Case study: a nanobody against a bacterial nucleotidyltransferase domain

The target is a nucleotidyltransferase domain-containing protein from Bacteria, and the sequence shown may be one domain of a longer protein. Enzymes of this family transfer a nucleotide onto an acceptor molecule.

Target sequence: MYNLVGNGYAKSRGPSGMYQHARNVLAQISESLREEFPAEIVTIRAFGSRVRGDHSGGSDFDVLVVVRKRMIPLEERIIDRFVEYEMSSGISFEPVIKSSESFEQEKRHGTLFYENVMNEGIPV

The binder is a nanobody, a single antibody domain of 116 residues. Its residues are numbered sequentially along the chain, not by an antibody scheme.

Starting binder sequence: EVQLVESGGGLVQAGGSLRLFCAASGFEVKTYPIAWLRQAPGKRREWVALILSRGRTTYADSVKDRFTISRDNAKNTVSLQMNSLKPEDTAIYFCARANGVSNRLWGQGTQVTVSS

Predicted complex (target, then binder):
Amino acid sequence: MYNLVGNGYAKSRGPSGMYQHARNVLAQISESLREEFPAEIVTIRAFGSRVRGDHSGGSDFDVLVVVRKRMIPLEERIIDRFVEYEMSSGISFEPVIKSSESFEQEKRHGTLFYENVMNEGIPV
Amino acid sequence: EVQLVESGGGLVQAGGSLRLFCAASGFEVKTYPIAWLRQAPGKRREWVALILSRGRTTYADSVKDRFTISRDNAKNTVSLQMNSLKPEDTAIYFCARANGVSNRLWGQGTQVTVSS
Repeated sequence: MYNLVGNGYAKSRGPSGMYQHARNVLAQISESLREEFPAEIVTIRAFGSRVRGDHSGGSDFDVLVVVRKRMIPLEERIIDRFVEYEMSSGISFEPVIKSSESFEQEKRHGTLFYENVMNEGIPV
Repeated sequence: EVQLVESGGGLVQAGGSLRLFCAASGFEVKTYPIAWLRQAPGKRREWVALILSRGRTTYADSVKDRFTISRDNAKNTVSLQMNSLKPEDTAIYFCARANGVSNRLWGQGTQVTVSS
């Protein structure tokens, strides 16, 4: 259901400003991915404006998925999973997939991406 | 250049059929989930049908058993067969690469008008 809550209103009052319904859906996605790919999934974090509490923005939920190693079949399965949940829930997600090595490089260089994800993001 | 182009829209009487096509260039349709969405006048854009990279398909309840999404990897196209059309199916239909890393990739849309 679009807007997680009834007609036109959104509840964006949990920790870090996410809607509770969106958080529940993300938890389901996370559990599903970890069950299917326990050796590959390293971390999953929500971040971006929707996490900051900008609930009226109507934007995608940005979701970082760090995998041990990037492989095309794995990435296809991860993207498929987010899209399946988007269709059933009405919540729009924007997954960003990075390898452990790539994310570690972001950390070492203190990139804006790394700072945003770690300062604003929440683990899922 | 990465692009999606929809075609096949038109005017059709209720009960009729229409087939929409989505031609992709710059990427292979088999490597991404591809969706059809639609937007009726004054309404929000809604999911219609989805084909996953693995080939599994899913449909909105309102179109289930009437619409069929399919993929032709050799032609790099996705199509939507629409049967038993109703006036409420009137909308602009968009083909989308359903979950890109950035803004999802859209076509310009193709108009479907179902007259009573």

The site has two parts. The first is a helical surface running from I72 to M87, where I79, V83 and M87 offer a greasy strip flanked by the acids E75, E76, D80, E84 and E86, with the basic R77 and R81 nearby. The second lies beside it: strand and loop residues D60, D62, S92, F93, E94 and P95, again with several acids.

In the starting design, the binder's P33 (first binding loop, CDR1), W47 (framework) and L50 (second loop, CDR2) cover the greasy strip. Also in CDR2, L52 lies against the target's D80 and E84, S53 hydrogen-bonds to D80, and R56 forms a salt bridge with E84. In the third loop, CDR3, A98 touches V83, while the backbones of V101 and S102 hydrogen-bond to E94.

All the structures here, and every effect on binding described, are computed by a prediction model; none has been measured in a laboratory. Each candidate below is compared with the baseline, the best design so far.

1. The first candidate carries two edits, T to K at position 58 in CDR2 and S to R at position 102 in CDR3. In silico, the T58K and S102R variant's affinity improves greatly over the baseline, and both edits are carried forward. T58 only rests against the target's M87; K58 keeps that contact, reaches E84 and forms a salt bridge with it. R102 retains the backbone hydrogen bond to E94 and adds side-chain contact with the same residue. Placing positive charge beside acids probably helps, though the pair does not show which edit matters more.

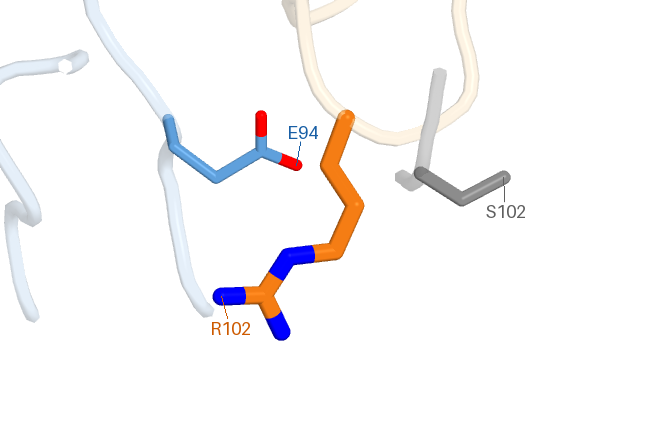
S to R at position 102, with the old side chain in gray, the new one in orange and the target's E94 in blue. These views use one predicted model apiece and draw its polar contacts as dashes; only those that persist from model to model count as bonds in the text.

2. The next candidate pairs L to R at position 50 with Y to W at position 59, both in CDR2. In this binder, L50R with Y59W is predicted to reduce binding greatly, so the baseline stands. L50 sits against the target's V83 and M87, while Y59 only grazes M87. With both replaced, the model finds no placement it trusts, so there are no new contacts to read. A likely factor is the charged arginine taking the place of a greasy side chain on a greasy surface.

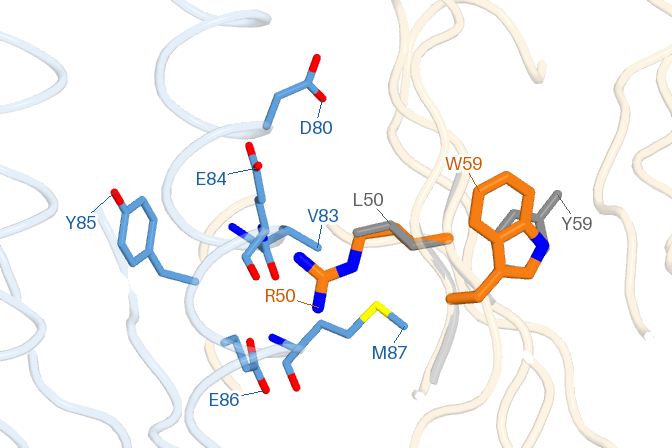
L to R at position 50 and Y to W at position 59, shown with target residues D80, V83, E84, Y85, E86 and M87.

3. Here the edits are L to E at position 52 and R to L at position 54, again in CDR2. The binder with L52E and R54L is predicted to fall far short of the baseline, and neither edit is kept. L52 lies against the target's D80. R54 does more: it forms a salt bridge with E76, hydrogen-bonds to the backbone of P73, and rests on P73 and R77, despite the like charge of R77. The edited binder has no reliable predicted pose. Together the edits add a negative charge and remove a positive one near target acids, which plausibly explains the loss.

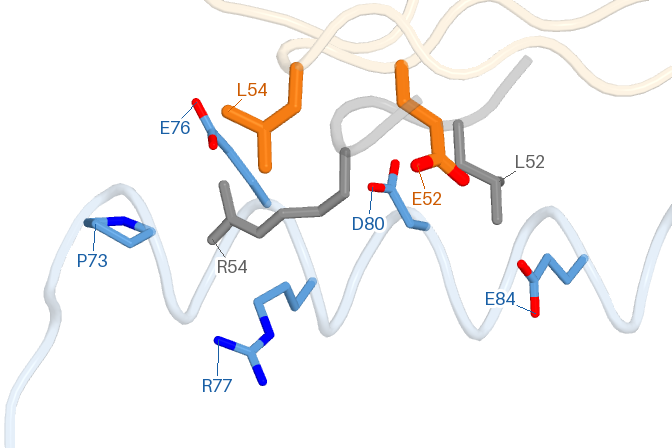
L to E at position 52 and R to L at position 54, near target residues P73, E76, R77, D80 and E84.

4. This candidate changes T to S at position 31 in CDR1 and L to D at position 52 in CDR2. In silico, the T31S and L52D variant's affinity declines greatly relative to the baseline, which is unchanged. T31 has only a glancing contact with the target's E76, whereas L52 rests on D80. Again the model cannot place the binder with confidence. The aspartate brings negative charge towards D80, a probable source of repulsion, but the two edits are not separated.

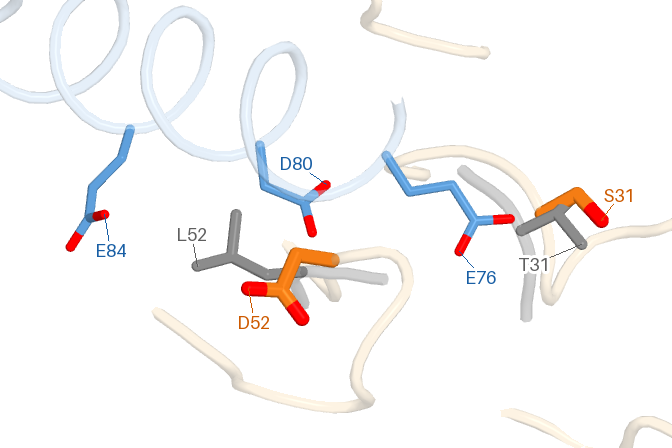
L to D at position 52 and T to S at position 31, with the target's E76, D80 and E84.

5. Two arginines come in together: T to R at position 31 in CDR1 and N to R at position 99 in CDR3. In this binder, T31R with N99R is predicted to boost binding, and both edits join the baseline. T31 and N99 made only slight contacts before. R31 now forms a salt bridge with the target's E76; R99 forms one with E94, rests on I79 and hydrogen-bonds to the backbone of P95. Nearby, the backbone of G100 pairs with that of F93, and the backbones of V101 and R102 shift their hydrogen bonds to S92 and D60. The new opposite-charge pairs are a reasonable explanation for the gain.

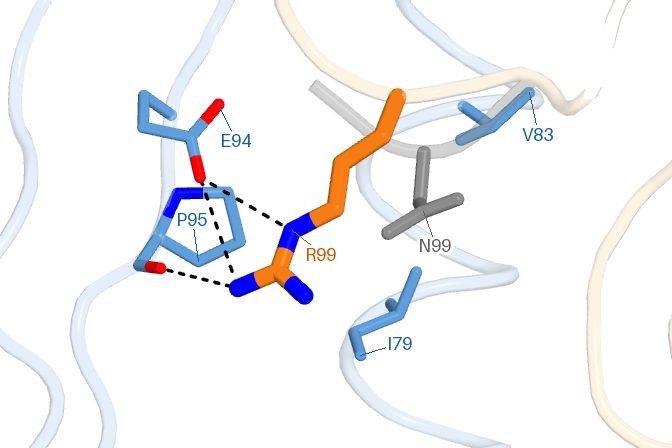
N to R at position 99, with target residues I79, V83, E94 and P95.

6. Both edits now fall in CDR3: G to H at position 100 and N to Q at position 103. The binder with G100H and N103Q is predicted to be far weaker than the baseline and is set aside. G100 had a backbone-to-backbone hydrogen bond with the target's F93, and N103 hydrogen-bonded to E94. H100 merely brushes E94, and Q103 has no lasting contact. The hydrogen bonds from R99 to P95 and from the V101 backbone to D60 and S92 also disappear. Histidine's bulk, where glycine has no side chain, may disturb the loop.

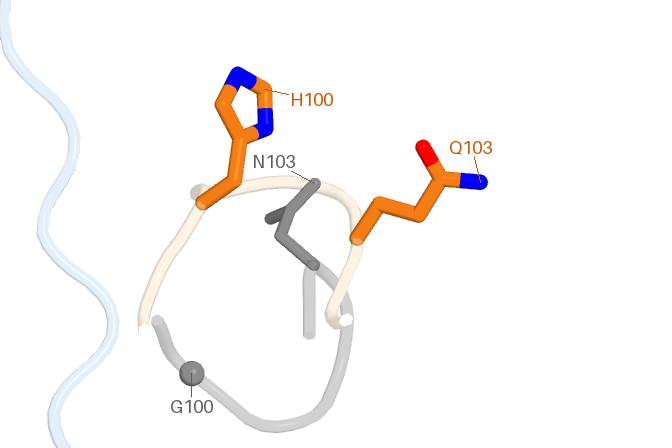
G to H at position 100 and N to Q at position 103, with the old binder laid onto the new pose and no target residue close enough to be drawn.

7. The next pair, also in CDR3, is A to I at position 98 and V to A at position 101. In silico, the A98I and V101A variant's affinity improves over the baseline, and both edits are adopted. I98 stays against the target's V83, with a larger greasy side chain than alanine's. A101 sits on D60 and S92, and its backbone bonds to F93 and E94. R102 gains contact with D60, although R99 gives up its salt bridge with E94 and its hydrogen bond to P95. More greasy surface at 98 may contribute, but the edits were made together and share any credit.

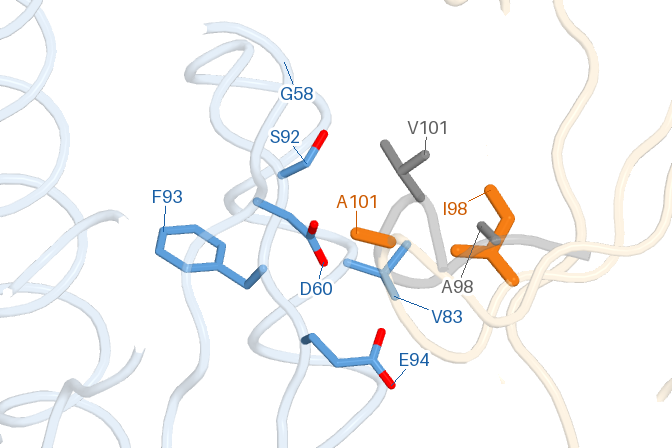
V to A at position 101 and A to I at position 98, with target residues G58, D60, V83, S92, F93 and E94.

8. Attention returns to CDR2, with L to N at position 50 and S to K at position 53. In this binder, L50N with S53K is predicted to reduce binding greatly, and the baseline remains. L50 covers the target's V83 and M87; S53 hydrogen-bonds to D80 through both backbone and side chain. The edited version yields no dependable pose. Swapping a greasy leucine for polar asparagine probably suits V83 and M87 poorly, though the lysine may also contribute.

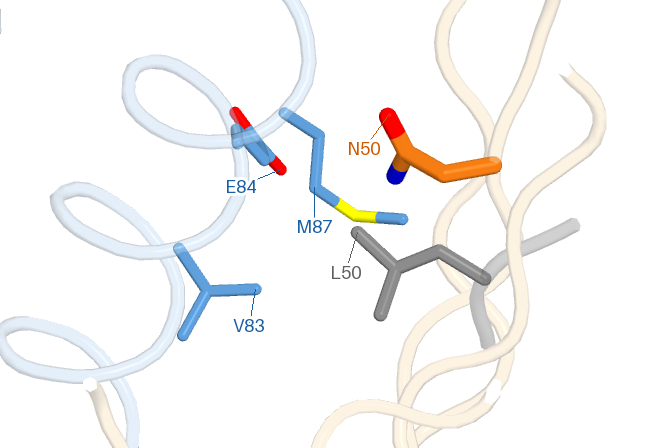
L to N at position 50, near target residues V83, E84 and M87.

9. This candidate combines Y to W at position 59 in CDR2 with R to P at position 104 in CDR3. The binder with Y59W and R104P is predicted to do far worse than the baseline, so neither edit is retained. Position 59 grazes the target's M87 before and after. R104, however, forms a salt bridge with E86 that P104 cannot make. The whole pose shifts: R99 picks up salt bridges with D60 and E86, while I98 leaves V83 and A101 leaves D60 and S92. Loss of the positive charge at 104 is the likelier cause.

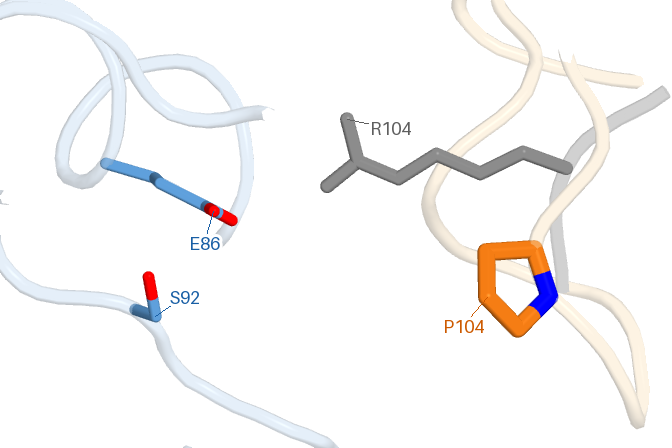
R to P at position 104, with the target's E86 and S92.

10. Two CDR3 edits follow, I to V at position 98 and R to S at position 102. In silico, the I98V and R102S variant's affinity declines relative to the baseline, which is kept. V98 still rests on the target's V83. R102 had salt bridges with D60 and D62; S102 has none, though its backbone keeps the hydrogen bond to E94 and its side chain adds another. A101 also loses contact with S92. The missing positive charge beside two aspartates offers a plausible reason.

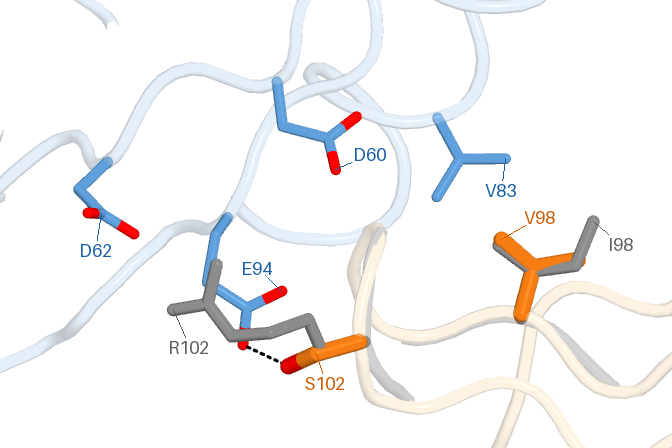
R to S at position 102 and I to V at position 98, with target residues D60, D62, V83 and E94.

11. S to Q at position 53 in CDR2 is tried alongside R to E at position 104 in CDR3. In this binder, S53Q with R104E is predicted to reduce binding greatly, leaving the baseline as it was. S53 hydrogen-bonds to the target's D80, and R104 is joined to E86 by a salt bridge. No trustworthy arrangement emerges for the edited binder. Glutamate at 104 would turn attraction towards E86 into repulsion, a likely contributor, while the effect of the longer side chain at 53 cannot be isolated.

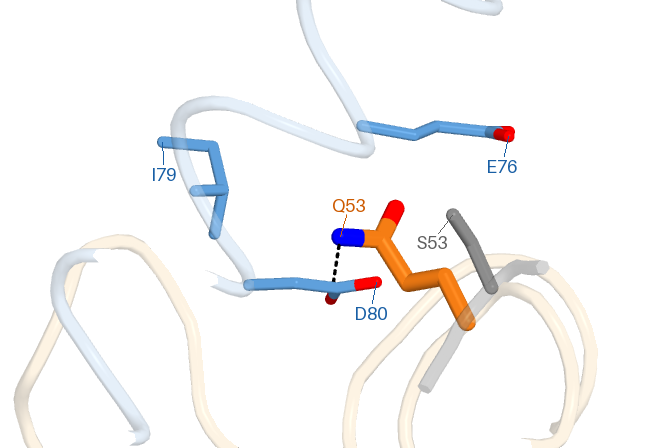
S to Q at position 53, with the target's E76, I79 and D80.

12. Here R becomes K at position 56 and Y becomes L at position 59, both in CDR2. The binder with R56K and Y59L is predicted to match the baseline closely; with no clear gain, the edits are not carried forward. K56 preserves the salt bridge with the target's E84, and L59 brushes M87 much as Y59 did. The retained positive charge at 56 fits the unchanged prediction.

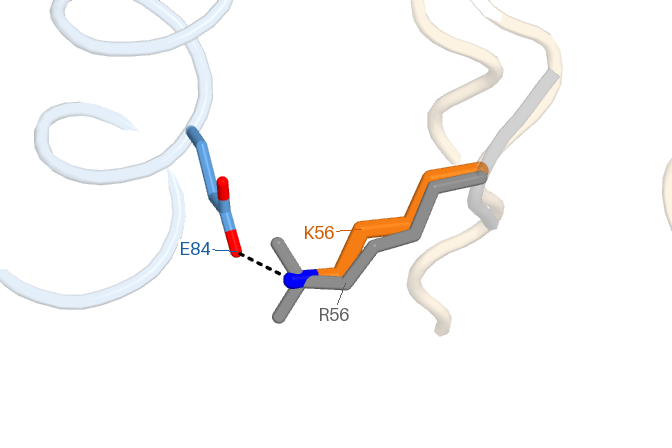
R to K at position 56, beside the target's E84.

13. Neighboring CDR3 residues change together: A to L at position 101 and R to I at position 102. In silico, the A101L and R102I variant's affinity falls far below that of the baseline, and both edits are dropped. A101 touches the target's D60 and S92 while its backbone bonds to F93 and E94; L101 keeps only the D60 contact. I102 loses the salt bridges with D60 and D62 and just skims E94. L52 also comes away from E84. An uncharged, greasy side chain at 102 is probably a poor partner for these acids, and the bulkier residue at 101 may add to the damage.

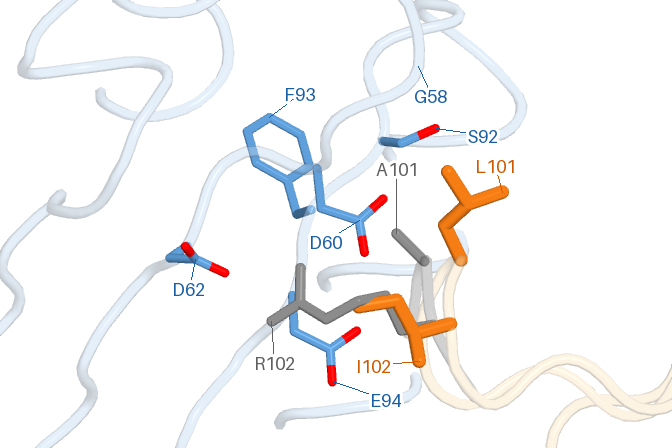
A to L at position 101 and R to I at position 102, with target residues G58, D60, D62, S92, F93 and E94.

14. The edits are L to Y at position 50 in CDR2 and R to F at position 102 in CDR3. In this binder, L50Y with R102F is predicted to reduce binding greatly, and the baseline holds. L50 lies on the target's V83 and M87; R102 bridges to D60 and D62. Once both are replaced, the model offers no firm pose. Phenylalanine cannot supply the positive charge that R102 sets against the acids, which probably matters, but the tyrosine's share is unknown.

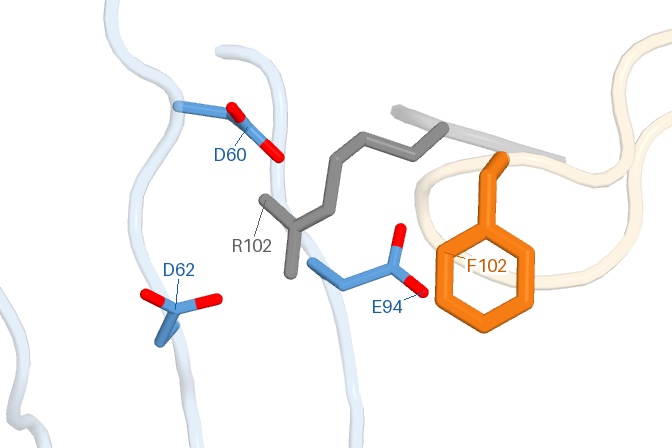
R to F at position 102, with the variant laid onto the earlier design's pose and the target's D60, D62 and E94 drawn.

15. This candidate has S to R at position 53 in CDR2 and N to S at position 103 in CDR3. The binder with S53R and N103S is predicted to perform far below the baseline, so both edits are discarded. R53 appears well engaged, with a salt bridge to the target's D80 and a hydrogen bond to the backbone of E76. Yet R31 loses its salt bridge with E76, P33 leaves I79, and the R54 backbone no longer bonds to D80. S103 also lacks N103's hydrogen bond to E94. The large arginine may crowd its neighbors, costing more than its own contacts return.

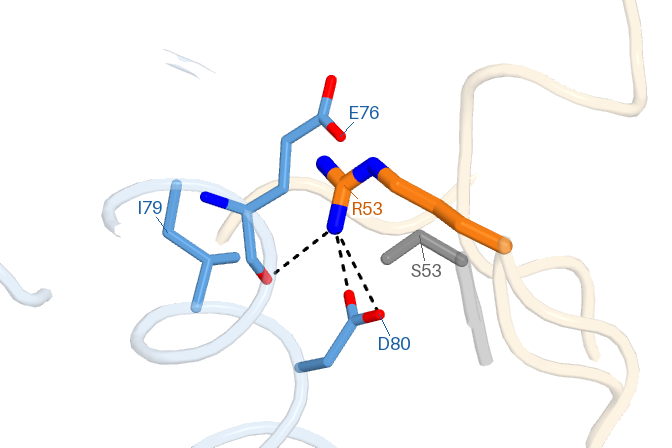
S to R at position 53, with target residues E76, I79 and D80.

16. R to G at position 56 in CDR2 is joined with N to Q at position 103 in CDR3. In silico, the R56G and N103Q variant's affinity is about on par with the baseline, which is left in place. G56 abandons the salt bridge with the target's E84, while Q103 keeps the hydrogen bond to E94 and rests against it. The like polarity of asparagine and glutamine may explain why 103 tolerates the swap. Either both edits are nearly neutral or their effects cancel; the pair cannot say which.

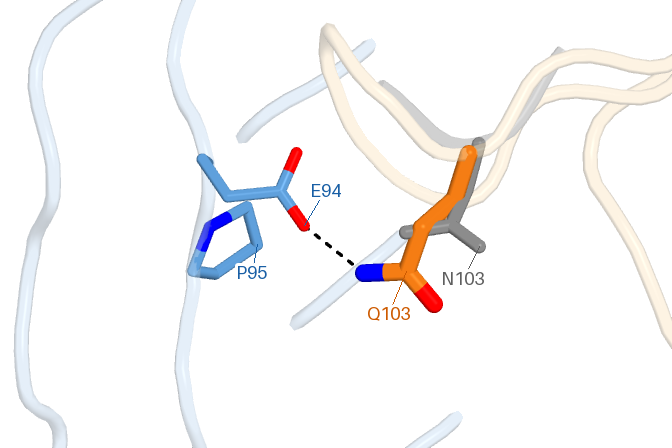
N to Q at position 103, with the target's E94 and P95.

17. Two more CDR3 edits are paired, A to Q at position 101 and R to E at position 104. In this binder, A101Q with R104E is predicted to reduce binding greatly, and the baseline is unaltered. Q101 only skims the target's E94, losing A101's contacts with D60 and S92 and its backbone hydrogen bonds to F93 and E94. E104 has no stable contact in place of the salt bridge with E86, and R102 loses its bridge to D60. The reversed charge at 104 probably hurts, with the larger side chain at 101 a possible second cause.

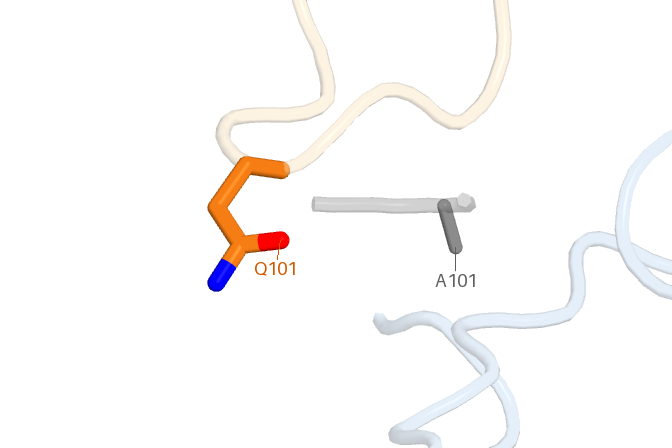
A to Q at position 101, with the old binder laid onto the new pose and no target residue close enough to be drawn.

18. P to H at position 33 in CDR1 accompanies G to K at position 100 in CDR3. The binder with P33H and G100K is predicted to lag far behind the baseline, and neither edit is kept. P33 rests on the target's I79 and V83; G100 lightly touches F93, E94 and P95. The model gives no convincing pose for the edited binder. A more polar residue at 33 may suit the greasy strip less well, but the new side chain at 100 could equally be responsible.

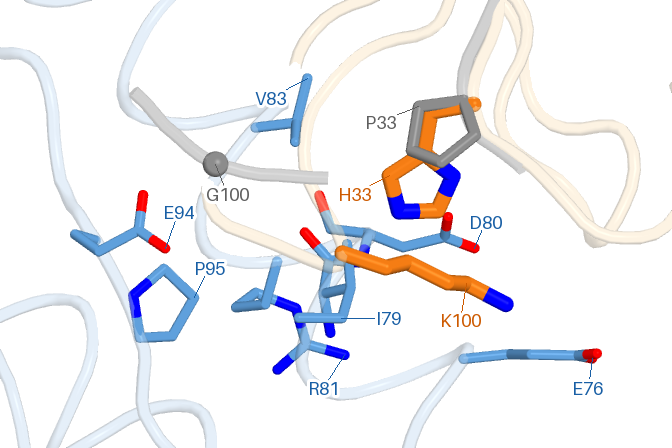
P to H at position 33 and G to K at position 100, laid onto the earlier design's pose with target residues E76, I79, D80, R81, V83, E94 and P95.

19. I to L at position 98 and R to F at position 99 are both in CDR3. In silico, the I98L and R99F variant's affinity declines relative to the baseline, which remains in force. L98 still rests on the target's V83, and F99 settles on I79, where R99 had only light contacts with E75, I79 and P95. Meanwhile A101 leaves S92 and R102 leaves D60. Losing positive charge near an acidic surface may play a part, but the direct contacts at 98 and 99 do not fully explain the decline.

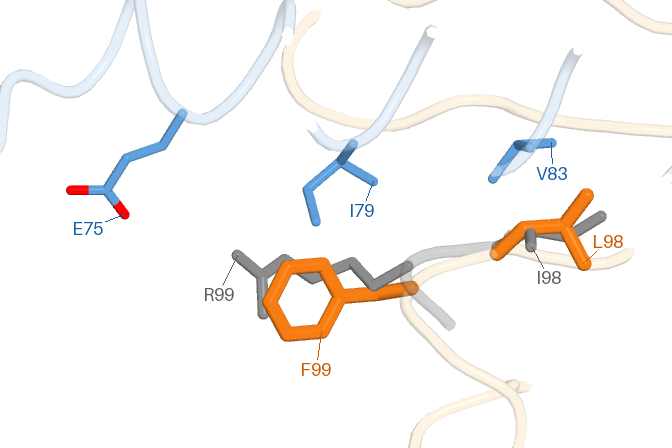
I to L at position 98 and R to F at position 99, with the target's E75, I79 and V83.

The overall best design is therefore the baseline set by candidate 7. It carries T31R, T58K, A98I, N99R, V101A and S102R, and is predicted to bind far better than the starting design, with a confidently modelled interface.

Final binder sequence: EVQLVESGGGLVQAGGSLRLFCAASGFEVKRYPIAWLRQAPGKRREWVALILSRGRTKYADSVKDRFTISRDNAKNTVSLQMNSLKPEDTAIYFCARIRGARNRLWGQGTQVTVSS

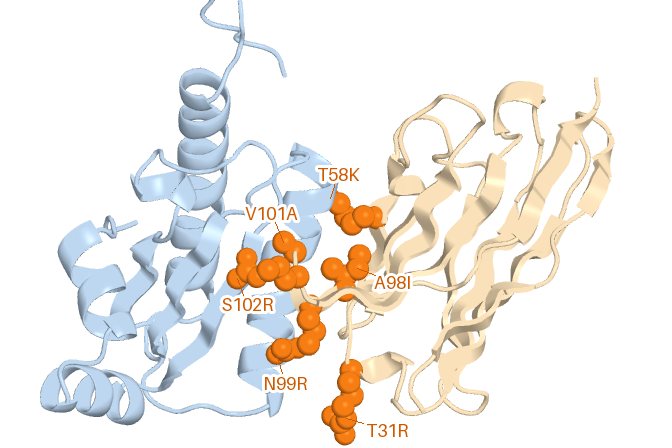
The whole final complex, with the target in pale blue, the binder in pale orange and the side chains that differ from the start as orange spheres.

What this target wants from a binder, as far as the predictions show, is a greasy center surrounded by well-placed positive charge. The center faces the target's I79, V83 and M87. Leucine is favored at binder position 50, where arginine, asparagine and tyrosine all appear in much weaker candidates, each alongside another edit. Proline at 33 and W47 complete this patch, though W47 is never varied. Position 98 favors a greasy side chain: isoleucine is in the best design, while valine and leucine keep the V83 contact but appear in weaker pairs.

Around the center, the predictions favor arginine at 31 and 54 facing E76, at 102 facing D60 and D62, and at 104 facing E86, with lysine at 58 facing E84. Position 102 has the broadest support, since serine, isoleucine and phenylalanine all accompany losses. Arginine at 99 entered with a gain, but its contacts later thin out, so its role is less certain. Position 56 seems forgiving: lysine and even glycine appear in candidates that match the baseline.

Charge alone is not enough. At 53, lysine, glutamine and arginine all appear in far weaker candidates, which favors keeping the small serine that hydrogen-bonds to D80. Small residues also look best at 100 and 101, where the loop's backbone meets the target. Asparagine at 103 can apparently give way to glutamine in one setting, while serine there coincides with a large loss.

The predictions advise most strongly against acids facing acids, as at 52 and 104, and against polar or charged replacements on the greasy strip. Because every candidate combines two edits, these remain preferences to test, not the proven effects of single residues.